User: The target is a 4-fold beta flower domain-containing protein.

Target sequence: MSFTFYSKIGSPIAYTEDACHIFLFTGKPVAYIDEDSIYNYNGKHLGFFEDGWIEDHDGFYLFFTKTATGGPDRAIQDIGPVKSEKSKIPDKNTKEPKPKKTENKETWSDLKWQQFFV

Starting nanobody, numbered sequentially along the chain: QVQLVESGGGLVQAGGSLRLSCAASGITFSRFSLAWYRQDPGKQRALVARISSYGMTDYDDSVKGRFTISRDNAKNTVHLQMNSLKPEDTAVYYCNADSKPFRLDYWGQGTQVTVSS

Advisor: All structures and outcomes here are computed predictions, not experimental measurements.

User: The binder's CDR3 residue R103 rests against the target's D51, T67 and T69 and hydrogen-bonds to the T67 backbone. How does R103Y rate?

Advisor: Harmful, by prediction, so the starting design remains the incumbent. The mutant has no reliable pose. Arginine's flexible, positive side chain probably suits this acidic, polar patch better than a rigid ring.

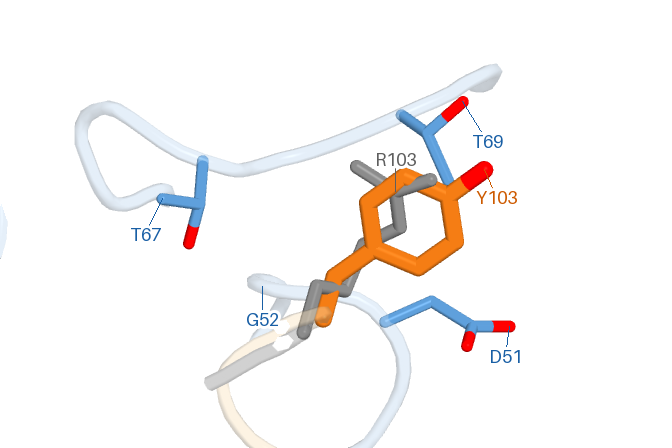
R103Y beside target D51, T67 and T69, with the old side chain gray, the new one orange and target residues blue. Dashes in these pictures mark polar contacts in a single prediction; the description keeps to bonds found in a majority of the models.

User: In CDR1, R31 touches target A19 and C20, while L34 makes no steady contact. In CDR2, Y54 lies against target E35. Do R31M, L34M and Y54S together improve or spoil binding?

Advisor: They are predicted to improve it, and this mutant becomes the incumbent. M31 touches target A19 and I33, S54 hydrogen-bonds to E35, and M34 stays off the interface. Binder T28 picks up target D18, while binder L104 loses target M1. Methionine plausibly suits the nonpolar patch and serine the carboxylate, but no single edit can be credited.

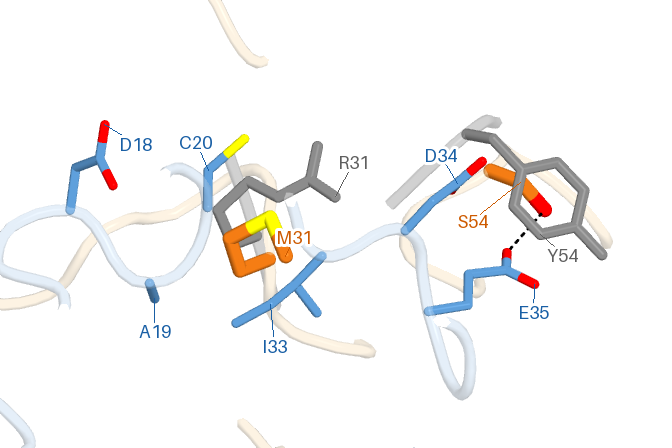
R31M and Y54S near target A19, C20, I33 and E35.

User: CDR1's T28 touches target D18 and hydrogen-bonds to its backbone. True or false: T28I boosts affinity.

Advisor: False; predicted affinity stays about level, and the incumbent stands. I28 gives up the hydrogen bond but touches target M1 as well as D18, and binder K100 gains a salt bridge to target D51. The gains and the loss may cancel.

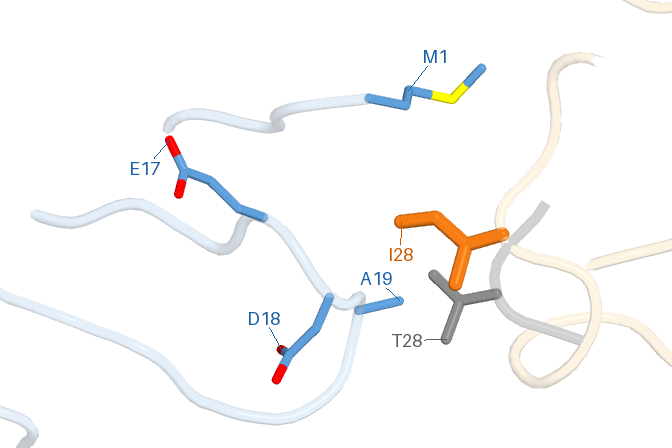
T28I near target M1, D18 and A19.

User: CDR3's L104 sits against target F3. Does L104N undermine what the incumbent does well?

Advisor: Yes, severely, in the prediction, and no dependable pose remains. Asparagine is near leucine in size but polar, so it likely makes a poor cover for the phenyl ring.

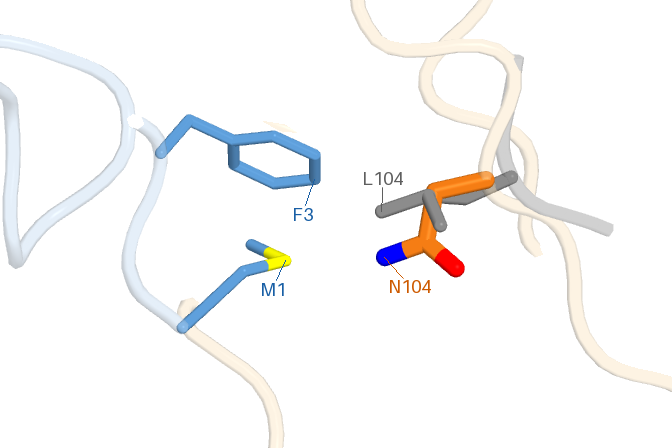
L104N near target M1 and F3.

User: CDR3's F102 nestles among target F3, T16, A19, I33 and F49, with a backbone hydrogen bond to T67. Is F102A better, worse or a tie?

Advisor: Far worse, as modelled, with no clear placement on the target. Alanine can still offer the backbone bond, so the likely loss is the ring that fills this largely hydrophobic pocket.

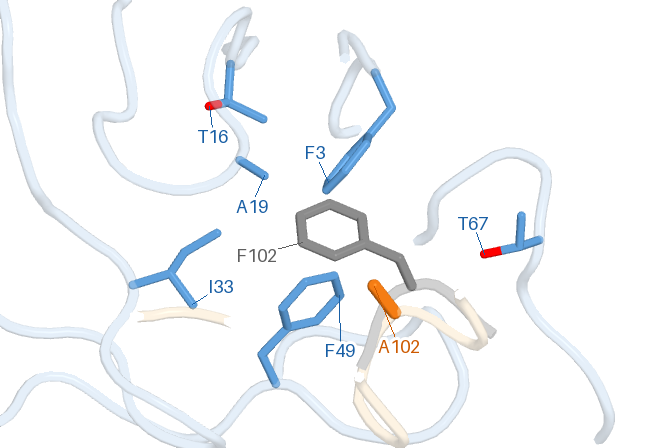
F102A among target F3, T16, A19, I33 and F49.

User: CDR3's K100 shares a backbone-to-backbone hydrogen bond with target D51. Does K100P make a weaker binder?

Advisor: Yes, it is predicted to be weaker, so K100 stays. P100 only grazes D51, although binder R103 adds a hydrogen bond to target T69. Proline removes the positive charge and restricts the backbone, either of which could unsettle the loop beside D51.

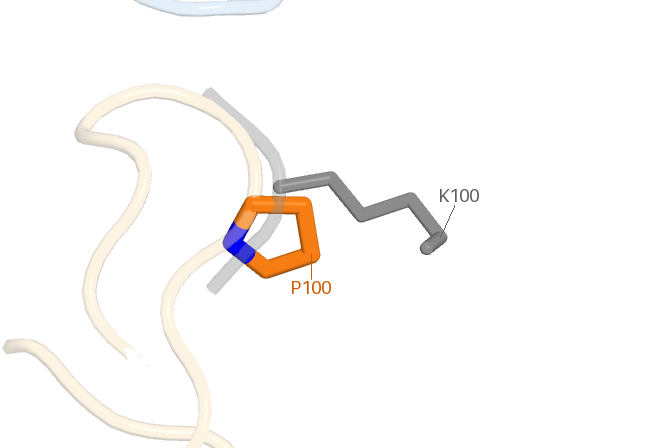
K100P, with no target residue near enough to be drawn.

User: Back at T28, with its contact and hydrogen bond to target D18, how does T28P rate?

Advisor: Beneficial, by prediction, making this the new incumbent. P28 loses the hydrogen bond but lies against target M1, D18 and A19, and binder L104 regains M1. Isoleucine also reached M1 and only tied, so proline may help by holding CDR1 in a favorable shape.

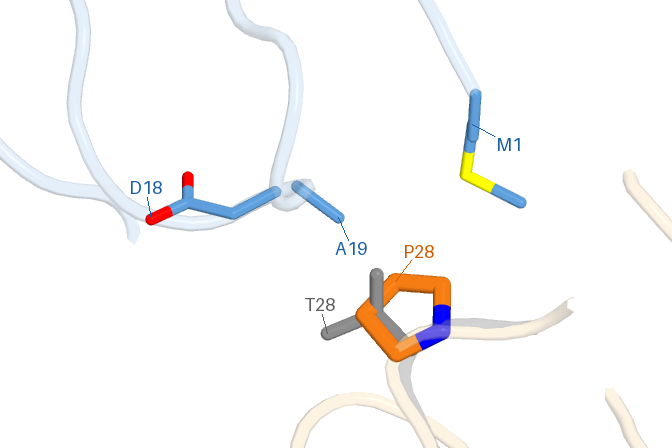
T28P near target M1, D18 and A19.

User: CDR2's S53 skims target E35. CDR3's P101 touches target F49 and forms backbone hydrogen bonds with D51 and G52, and F102 fills its pocket. Do S53D, P101Y and F102K help or hurt?

Advisor: They are predicted to hurt badly, leaving no trustworthy pose. Lysine puts a charge in the hydrophobic pocket, tyrosine may crowd F49, and aspartate may repel E35. Their effects cannot be separated.

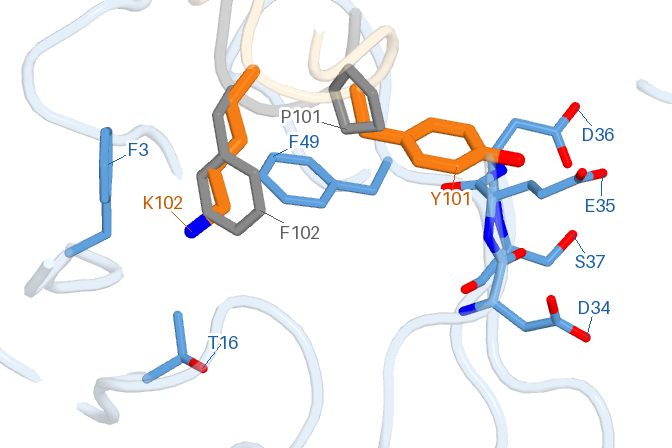
F102K and P101Y, laid onto the earlier design's pose, near target F3, T16, E35 and F49.

User: CDR2's S52 brushes target E35, K100 now has both a backbone bond and a salt bridge to target D51, and F102 occupies the pocket. True or false: S52A, K100R and F102M raise affinity.

Advisor: False; predicted affinity falls sharply, and the pose is uncertain. Given F102A, losing the ring is the leading suspect, even with hydrophobic methionine in its place. The other edits may also contribute.

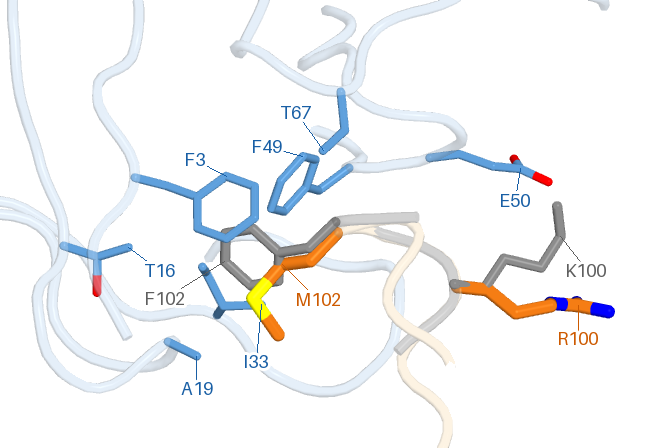
F102M and K100R near target F3, I33, F49 and E50.

User: Does K100A alone, at that same link to target D51, undermine the incumbent?

Advisor: Yes, it is modelled as worse. A100 hardly reaches D51, and binder P101 loses its own backbone bond to that residue. Lysine's charge may help align the loop with this acidic edge.

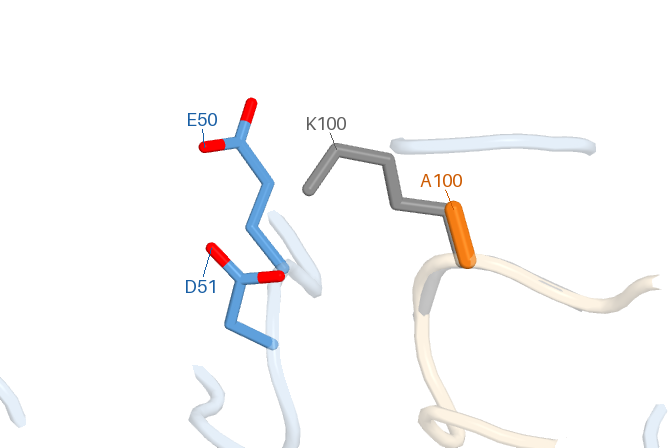
K100A near target E50 and D51.

User: CDR1's I27 touches target M1, P101 lies along target F49, D51 and G52, and R103 meets D51, T67 and T69. Tag the I27W, P101D and R103S mutant: better, worse or tie.

Advisor: Much worse, by prediction, and its position on the target is unresolved. Aspartate brings negative charge near target E50 and D51 just as arginine's positive charge goes, and tryptophan adds bulk by M1. Any of these could be responsible.

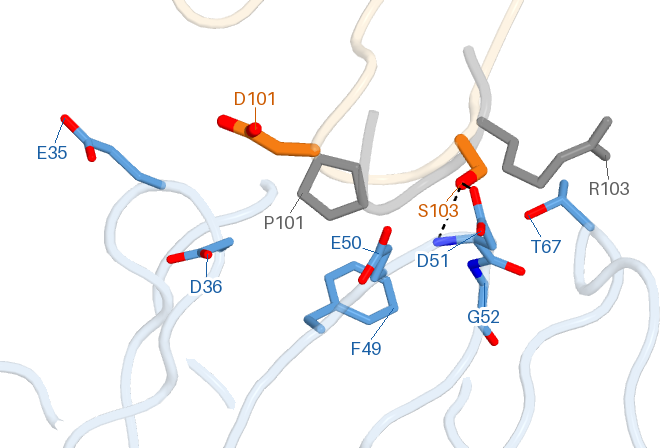
R103S and P101D near target F49, E50, D51 and T67.

User: CDR3's S99 has no steady contact with the target. Does S99N weaken binding?

Advisor: No, predicted binding is stronger, and the mutant takes over as incumbent. N99 has no steady contact either, but binder F102 now also reaches target F5 and T65, while binder F32 loses target M1. The effect seems indirect, perhaps a shift in CDR3 that seats the ring more fully.

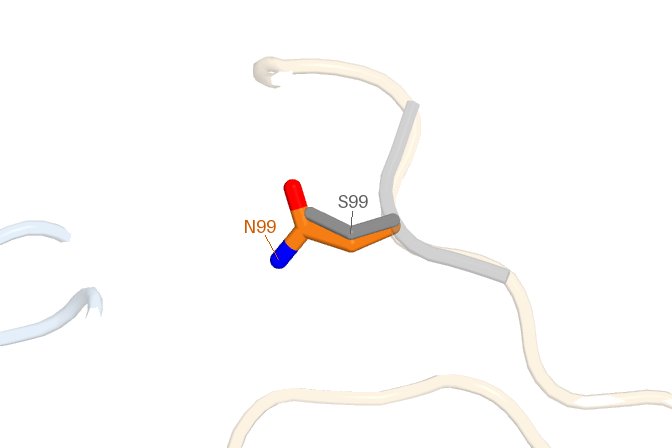
S99N, with no target residue close enough to show.

User: L104 now covers target M1 and F3. How does L104H rate?

Advisor: Very harmful, the prediction says, with no convincing pose. Histidine offers a ring, but like asparagine it is polar. Both results suggest that this patch needs a nonpolar partner.

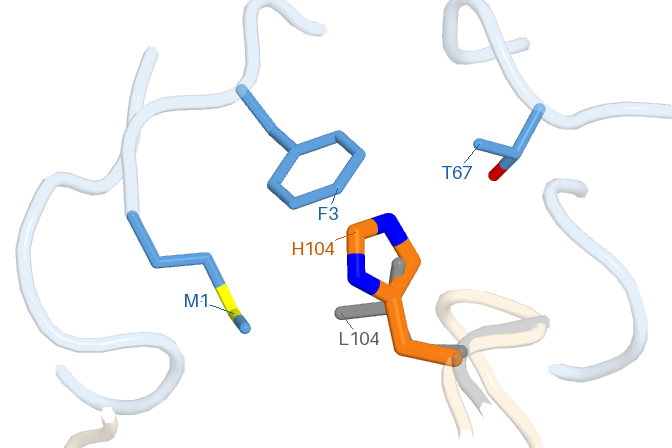
L104H near target M1, F3 and T67.

User: S53 makes only glancing contact with target E35. Does S53K improve or spoil binding?

Advisor: It is expected to spoil it. K53 remains at the fringe of E35 and forms no salt bridge. Binder S54 loses its hydrogen bond to E35, M31 loses target I33, and F102 loses target T65. The longer side chain may nudge the neighboring loops out of place.

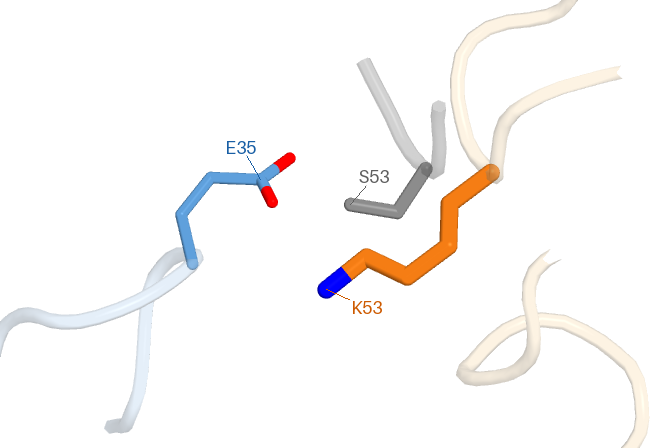
S53K near target E35.

User: P101 rests on target F49, its backbone bonded to D51 and G52. True or false: P101W increases affinity.

Advisor: False; computed affinity drops steeply, and no credible pose emerges. Tryptophan is probably too large here, and it gives up the backbone constraint that may position neighboring F102.

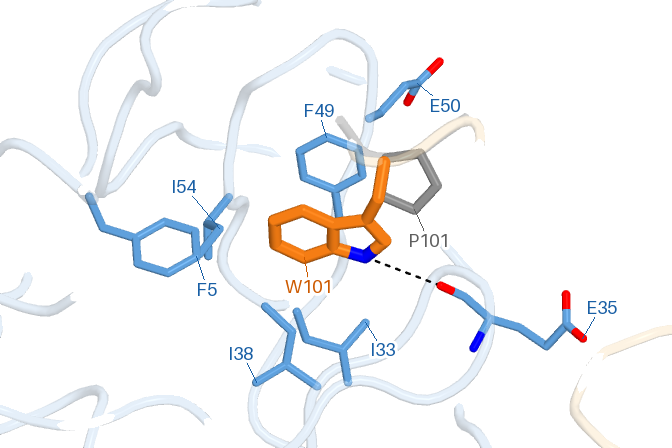
P101W near target I33, E35, F49 and E50.

User: P28 touches target M1 and D18, M31 touches target A19, C20 and I33, and CDR2's M56 has no steady contact. Do P28I, M31R and M56S undermine the incumbent?

Advisor: Yes, the mutant is predicted to be worse. I28 keeps proline's contacts, R31 touches A19 and C20 and hydrogen-bonds to the backbones of A19 and I33, and S56 stays clear. Binder F32 regains target M1, but F102 loses target T65. Losing proline's rigidity or methionine's packing may outweigh the new bonds, though neither is isolated.

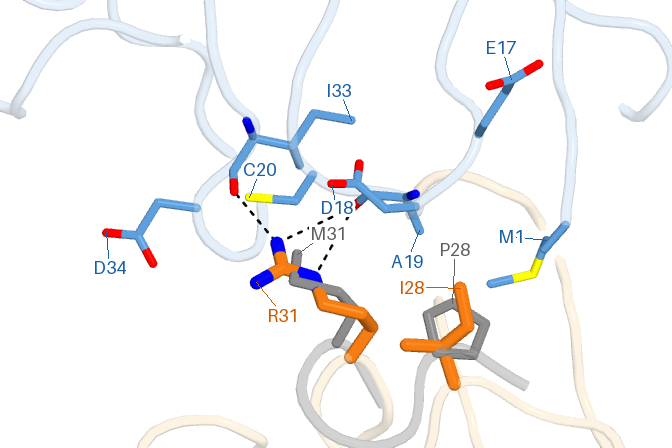
M31R and P28I near target M1, D18, A19, C20 and I33.

User: In the current incumbent, K100 only just reaches target D51. Is K100P better, worse or a tie here?

Advisor: Far worse, as computed. P100 also just grazes D51, but binder M31 loses target I33 and binder S54 loses its bond to target E35. The local contacts do not explain so large a drop; a distorted CDR3 may shift the whole binder.

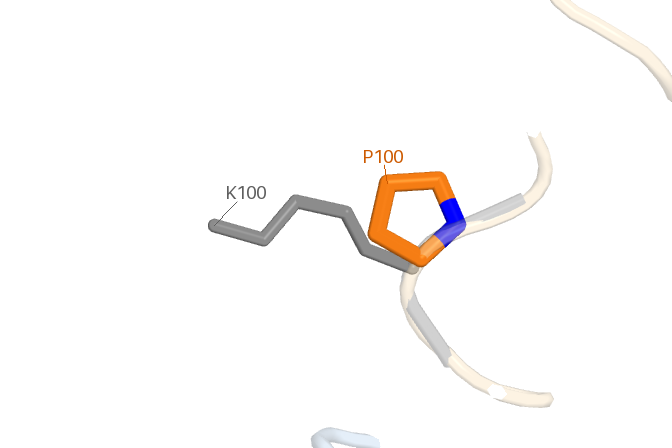
K100P, with no target residue within drawing distance.

User: Which design is best overall, and what does this target want from a binder?

Advisor: The best carries T28P, R31M, L34M, Y54S and S99N. It has a confidently modelled interface and is predicted to bind far better than the starting design.

Its sequence is: QVQLVESGGGLVQAGGSLRLSCAASGIPFSMFSMAWYRQDPGKQRALVARISSSGMTDYDDSVKGRFTISRDNAKNTVHLQMNSLKPEDTAVYYCNADNKPFRLDYWGQGTQVTVSS

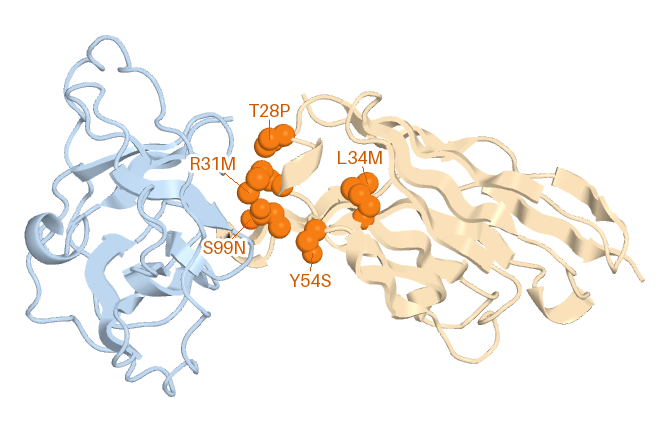
The final complex, with the target pale blue, the binder pale orange and side chains that differ from the start as orange spheres.

The predictions favor an interface built on CDR3. The binder's F102 supplies an aromatic ring to the pocket of target F3, F5, T16, A19, I33, F49 and T65. Beside it, compact P101 meets target F49 and the backbone of D51 and G52, positive R103 lies by D51, T67 and T69, and nonpolar L104 covers M1 and F3. Lysine at 100 and asparagine at 99 appear to support this loop despite little direct contact in the final model.

Around that core, they favor proline at binder position 28, against target M1 and D18, and serine over lysine at 53. Methionine at 31, on target A19, C20 and I33, and serine at 54, bonded to target E35, also fit, though their benefit appears only as part of a group.

The predictions argue against removing the ring at 102, putting polar side chains at 104, placing large rings at 101 or 103, and replacing K100 with proline or alanine.